A nanobody against this site on CrdC, a protein from Archangium gephyra, faced a surface of mixed chemistry. Aliphatic side chains lay among small polar residues, exposed backbone and a few charges, so covering the greasy parts also meant displacing water from groups that would need new hydrogen bond partners.

Target sequence: MATGSRSITGMLLCRAGHQRVAFSAHEVATIESPGTFGGLAGSACQAFGAATGAERILVAASGEAVGVDALEIDSEPHTVLPAPTVLERVAGGSLRGFVQLRGGLWPLMSLVEFGRFLAPGAREAA

Starting nanobody: EVQLVESGGGTVQPGGSLRLSCEVSGTNFDRDLLGWDRQAPGKQRELVATIFPGGSTIYADSVKGRFAISRDKDKNTVYLEMNNLKPEDTAVYYCDVITFRGSDGGGVRSWGQGTQVTVSS

Backbone model:
Amino acid sequence: MATGSRSITGMLLCRAGHQRVAFSAHEVATIESPGTFGGLAGSACQAFGAATGAERILVAASGEAVGVDALEIDSEPHTVLPAPTVLERVAGGSLRGFVQLRGGLWPLMSLVEFGRFLAPGAREAA
Amino acid sequence: EVQLVESGGGTVQPGGSLRLSCEVSGTNFDRDLLGWDRQAPGKQRELVATIFPGGSTIYADSVKGRFAISRDKDKNTVYLEMNNLKPEDTAVYYCDVITFRGSDGGGVRSWGQGTQVTVSS
């Protein structure tokens, strides 16, 4: 864990099925719909066990993409609570910590690492 | 230091149009999260529009279809085109920027002094 408390400003607060997930807006280059996105995107909704497909696709500048059901921008500063070491490998090492807001605890995920973890082609290579 | 200078506010009749401008300096304009907020008297500040580095936009429901955010990277300027203005759009409008630095993904939000928009009959 890093020493000292950390803060984040600029998040996309996402819903994926019944789960909450947050991403740093810093990693987001574009937000697309399934009809406009020409690449492959893994679904956070399906990764969390939901039956529905994604309504929005978050795309990093480097091309990694994650589908979610809904999103909202949060522009206020929040403290990032560190994750225990036992969780450092969650979802391919994409968990950055947690933020407390809106009456809940939101996992803060790296878009790039989570997108790589969810990528459909990665599973074929195994 | 980040500097934001808003302009283009004024008084208009309902149904009128205004174009707000915001010149941004002291930051990497091409990689920042840029937007407009507003605050009416006695109300909370609310997000109006946001534009991402790749050009994607998000709008508050109350302004969708009437407002358009854009930017000019050569002039380091963010615009808000406001059409079909209504009395409830009366507010101080703030240009804001979230700048990102370091590997931890933390951002710093800055905003200007604001520009008044008044929609009155």

Residues were numbered sequentially along each chain, not by an antibody scheme. All structures and effects here were predicted by computation and judged at the interface, not measured.

At the start, the binder's CDR2 loop lay against target strands bearing L12, I31, L71 and I73, while CDR3 reached target T9, H26, S75 and E76. Each round made replacements in the best design so far.

## Round 1: R109Q

Binder R109, which rested against target S75 and formed a salt bridge with E76, became glutamine. The result was a predicted loss. Q109 only grazed S75, and removing the positive charge opposite E76 was the likely cost.

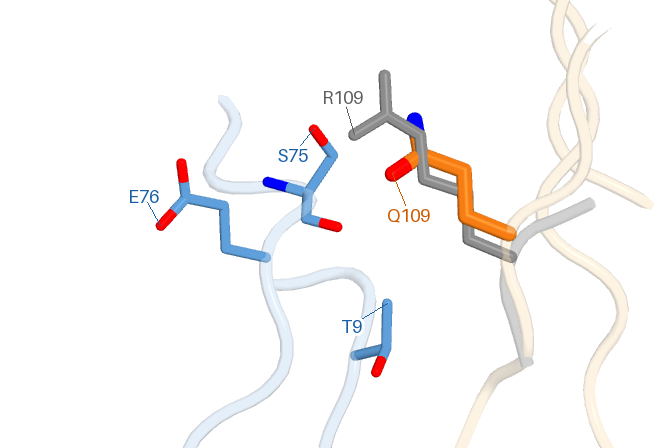
R109Q is shown with the old side chain in gray, the new one in orange, and target T9, S75 and E76 in blue. Each close-up shows one of several predicted models, with close polar atoms joined by dashes; the description keeps to bonds found in a majority of the models.

## Round 2: S103D and R109K

The same arginine became lysine, while binder S103, a CDR3 residue without a steady target contact, became aspartate. The pair gave a predicted gain and was carried forward. K109 lay against target S75 and hydrogen bonded to it, though without a salt bridge at this stage. D103 found no stable partner, but the backbone of neighboring D104 gained a hydrogen bond to target R6. Either replacement could have been responsible.

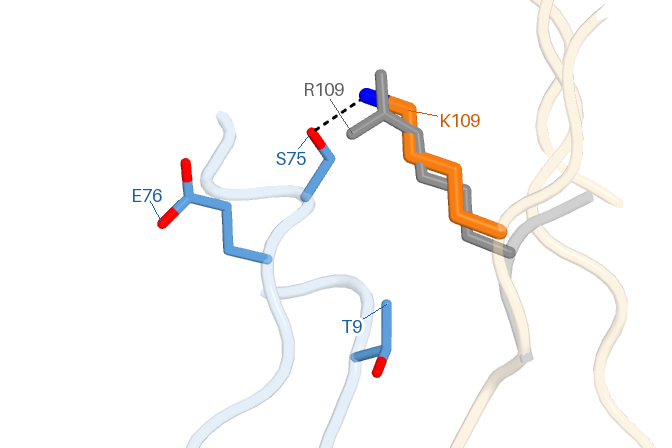
R109K is shown beside target T9, S75 and E76.

## Round 3: G105S

Serine replaced binder G105, whose backbone hydrogen bonded to target S24. The prediction was essentially unchanged, and glycine stayed. S105 brushed target S7 and I8, while the bonds to S24 and R6 disappeared, suggesting that neither was essential.

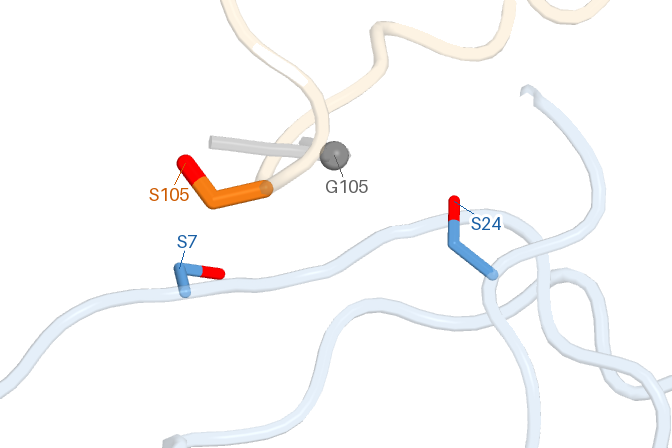
G105S is shown with target S7 and S24.

## Round 4: F52I and G102L

In CDR2, F52 nestled among target L12, V28, I31 and I73; in CDR3, G102 skimmed target H26. Replacing them with isoleucine and leucine, respectively, brought a predicted loss. I52 reached only target T30 and I31, L102 held no lasting contact, and binder D37 now lay near the like charge of target E76. The smaller side chain probably covered the hydrophobic patch less well than the ring, although G102L may have contributed.

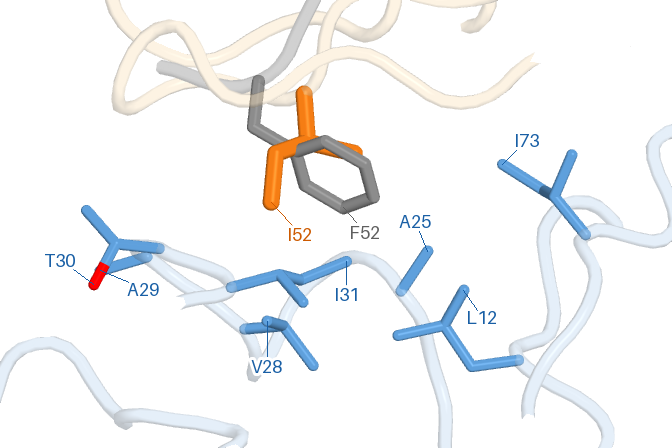
F52I is shown among target residues including L12, V28, T30, I31 and I73.

## Round 5: F52M and G54N

Methionine replaced binder F52 on that patch, and asparagine replaced G54, which shared a backbone hydrogen bond with target A29. A large predicted loss followed. The nanobody could not be placed reliably, leaving no contacts to explain the result. Disturbing two nearby CDR2 anchors at once was a plausible cause.

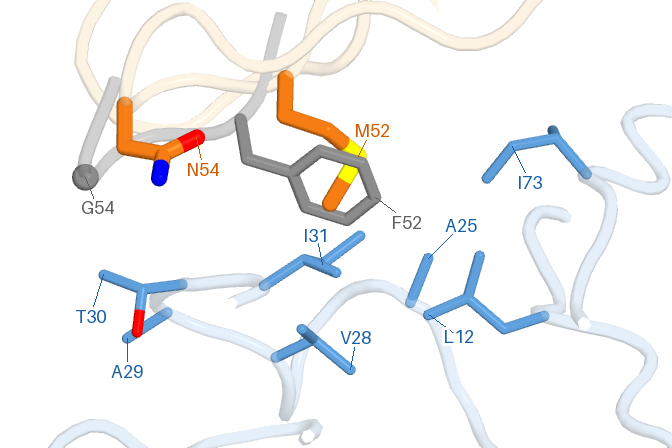
F52M and G54N are shown with target residues including L12, V28, A29, I31 and I73.

## Round 6: I98T and G105R

Binder I98, lying against target T9 and S75, became threonine, and G105, bonded through its backbone to target S24, became arginine. The predicted loss was large, and the modelled complex was too uncertain to interpret. Threonine may have offered too little nonpolar surface, or arginine may have been repelled by nearby target arginines.

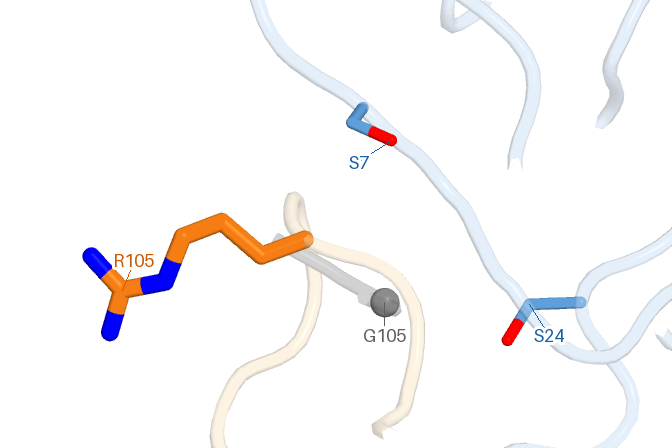
G105R is laid onto the earlier design's pose, beside target S7 and S24.

## Round 7: G54N and F100L

Asparagine again replaced binder G54, the backbone partner of target A29, while leucine replaced F100 against target H26. Together they produced a large predicted loss. N54 hydrogen bonded to the A29 backbone and touched T30, and L100 still met H26. However, binder S56 lost its packing against target T30 and I31, and binder D37 approached target E76. The interface seemed to have shifted unfavorably, though neither replacement could be blamed alone.

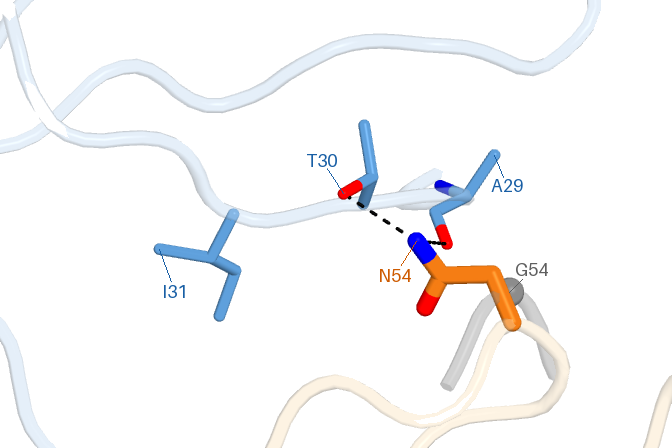
G54N is shown beside target A29, T30 and I31.

## Round 8: G54R

Binder G54, with its backbone bond to target A29, was next replaced by arginine alone. This yielded a predicted gain, and R54 joined the best design so far. The backbone bond was absent, but R54 lay along target A29, T30 and A61. The added packing from its long side chain probably outweighed the missing bond, so the position did not require glycine.

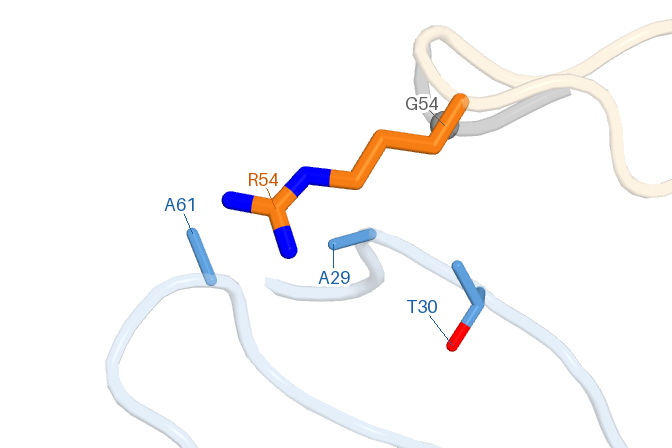
G54R is shown with target A29, T30 and A61.

## Round 9: G102F and K109S

By now binder K109 had a salt bridge to target E76 as well as its S75 contacts. It became serine, while G102, at the edge of target H26, became phenylalanine. The outcome was a large predicted loss, with no dependable placement of the binder. Losing the charge was a likely cause, as in round 1, but the added ring could also have interfered.

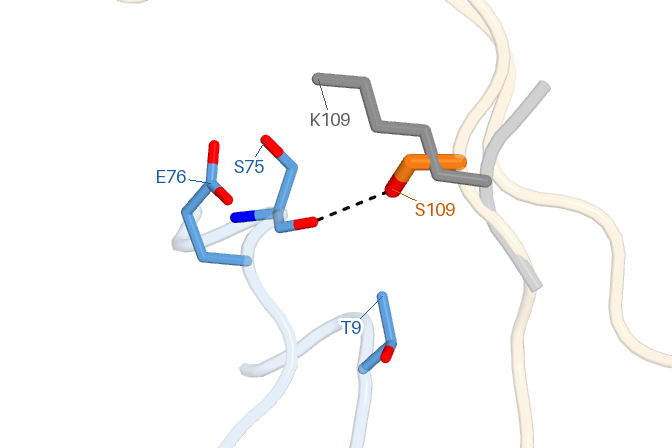
K109S is shown beside target T9, S75 and E76.

## Round 10: T50V and K109Y

Valine replaced binder T50, a CDR2 residue touching target I73, and tyrosine replaced K109 opposite target S75 and E76. This too gave a large predicted loss and no trustworthy complex. A third uncharged residue at 109 had now accompanied a loss, supporting a role for the charge, although the effect of removing the T50 hydroxyl remained unknown.

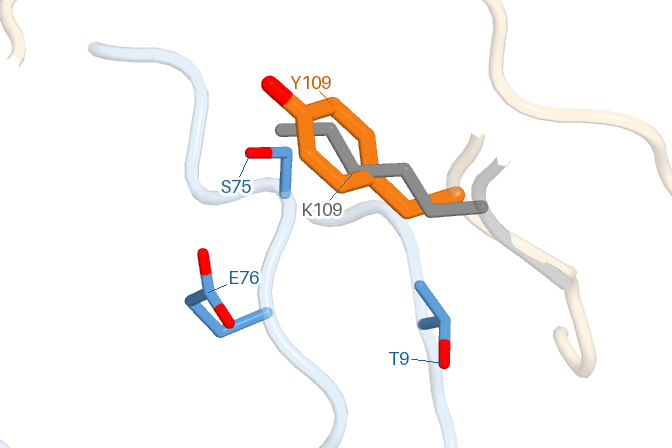
K109Y is shown with target T9, S75 and E76.

## Round 11: G105F

Binder G105, now in light contact with target I8, T9, S24 and H26, became phenylalanine. Neither a gain nor a loss was predicted, and the replacement was set aside. The ring pressed against target R6, I8, V80, R96 and L108, so contacts alone did not explain the outcome. A cost in loop conformation may have offset the packing.

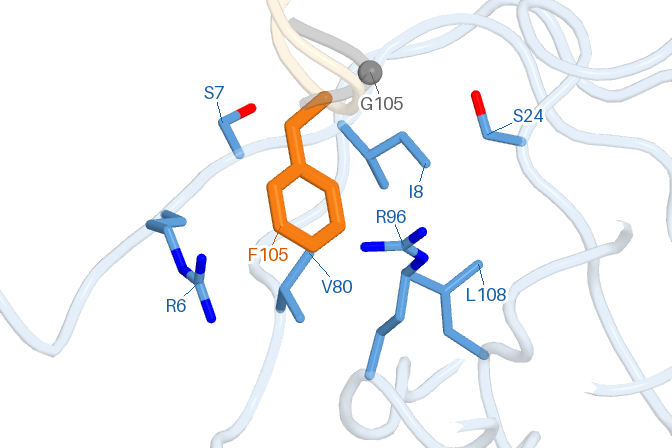
G105F is shown among target residues including R6, I8, V80, R96 and L108.

## Round 12: S56G

Binder S56 sat against target T30 and I31 and hydrogen bonded to the I31 backbone. Trimming it to glycine produced a predicted gain, which was carried forward. The G56 backbone bonded to T30, binder R54 gained the backbone bond with A29, and binder P53 settled against A29. Binder F52 exchanged its I73 contact for T30. Glycine's small size and flexibility probably let CDR2 fit the target strand more closely.

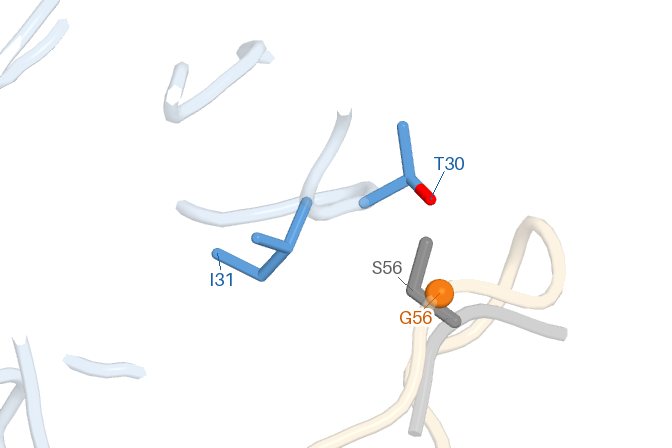
S56G is shown beside target T30 and I31.

## Round 13: L33V

In CDR1, L33 leaned on target I73 and was shortened to valine. Predicted binding held about level, and leucine was retained. V33 only just reached target A25 and I73, and binder F52 lost its T30 contact. Other binder residues also covered I73, which may have cushioned the change.

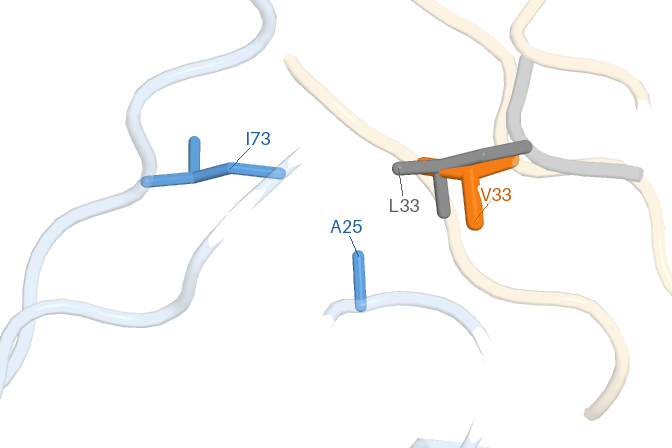
L33V is shown with target A25 and I73.

## Round 14: D104E and G107P

Binder D104 and G107 made backbone hydrogen bonds to target R6 and T9, respectively. Changing them to glutamate and proline caused a large predicted loss and left the binding geometry unresolved. Proline lacks an amide hydrogen and restricts the backbone, so it may have disrupted CDR3 beside T9, though D104E could not be excluded.

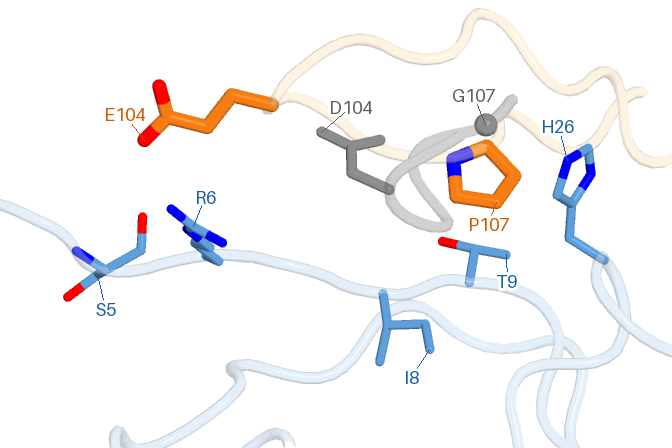
D104E and G107P are shown with target S5, R6, I8, T9 and H26.

## Round 15: G102S

Serine replaced binder G102, which made only glancing contact with target H26. The prediction showed no appreciable change, so glycine remained. S102 touched H26 just as lightly, apparently giving its hydroxyl little to do.

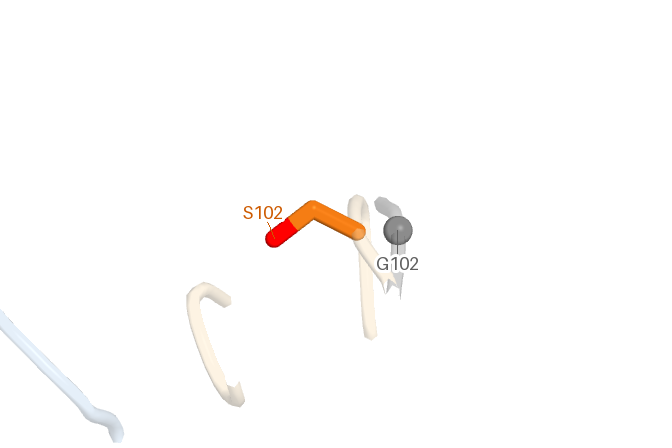
G102S is shown with no target residue near enough to be drawn.

## Round 16: G55S and D104V

Binder G55, which brushed target A29 and T30, became serine, and D104, bonded through its backbone to target R6, became valine. The pair incurred a large predicted loss. S55 gained a backbone bond with target I31, but binder F52, R54 and G56 all lost their hold on T30, and V104 had no steady partner. Rearrangement of either loop could have outweighed the one new bond.

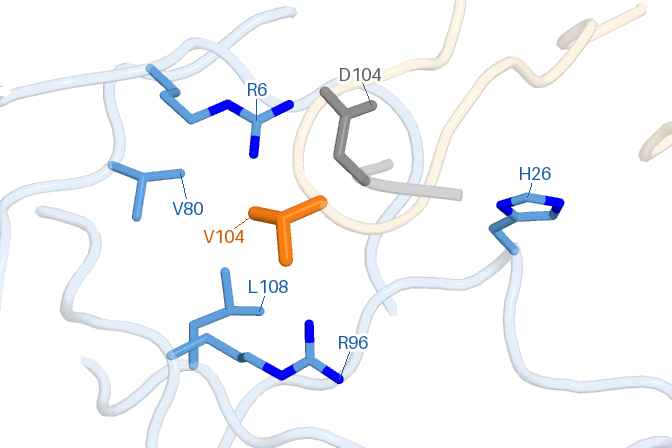
D104V is shown with target R6, H26, V80, R96 and L108.

## Round 17: I98L

Binder I98, against target T9 and S75, was replaced by its isomer leucine. A loss was predicted. L98 merely grazed target T9 and G10, the CDR3 backbone bonds to T9 rearranged, and binder K109 lost its salt bridge with E76. Side-chain shape therefore seemed to matter beyond hydrophobicity alone.

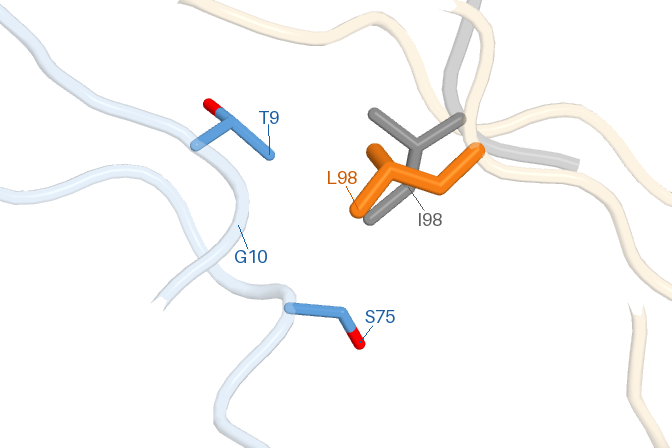
I98L is shown beside target T9, G10 and S75.

## The final design and the target's preferences

The best design overall came from round 12. It carried G54R, S56G, S103D and R109K, with a large predicted gain over the start and a confidently modelled interface.

Final nanobody: EVQLVESGGGTVQPGGSLRLSCEVSGTNFDRDLLGWDRQAPGKQRELVATIFPRGGTIYADSVKGRFAISRDKDKNTVYLEMNNLKPEDTAVYYCDVITFRGDDGGGVKSWGQGTQVTVSS

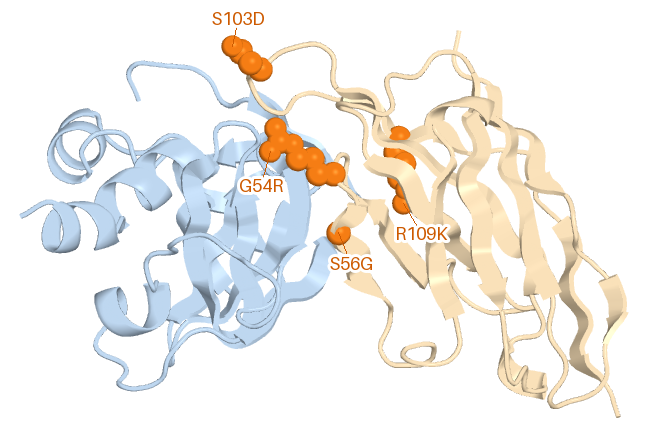
The whole final complex is shown with the target in pale blue, the binder in pale orange, and side chains that differ from the start as orange spheres.

The predictions favored a binder that covered the target's hydrophobic strands, with aromatic F52 over L12, V28 and I31, and with L33, framework L47, T50 and I58 around I73. Along target A29 and T30, they favored a long arginine at 54 and a glycine at 56. In CDR3, they favored isoleucine at 98 against target T9 and S75, and a positive side chain at 109 near E76. Binder F100 covered target A25 and H26, while the backbone at 103, 104, 105 and 107 supplied hydrogen bonds to target H26, R6 and T9.

The clearest replacements to avoid were those that removed the charge at 109 or reshaped I98. Paired replacements also cautioned, less directly, against losing the rings at 52 and 100, placing asparagine at 54 or proline at 107, and altering G55 or D104. Extra contact area at 105 brought no predicted benefit. The predictions appeared to reward the fit of each whole loop more than the reach of any one side chain.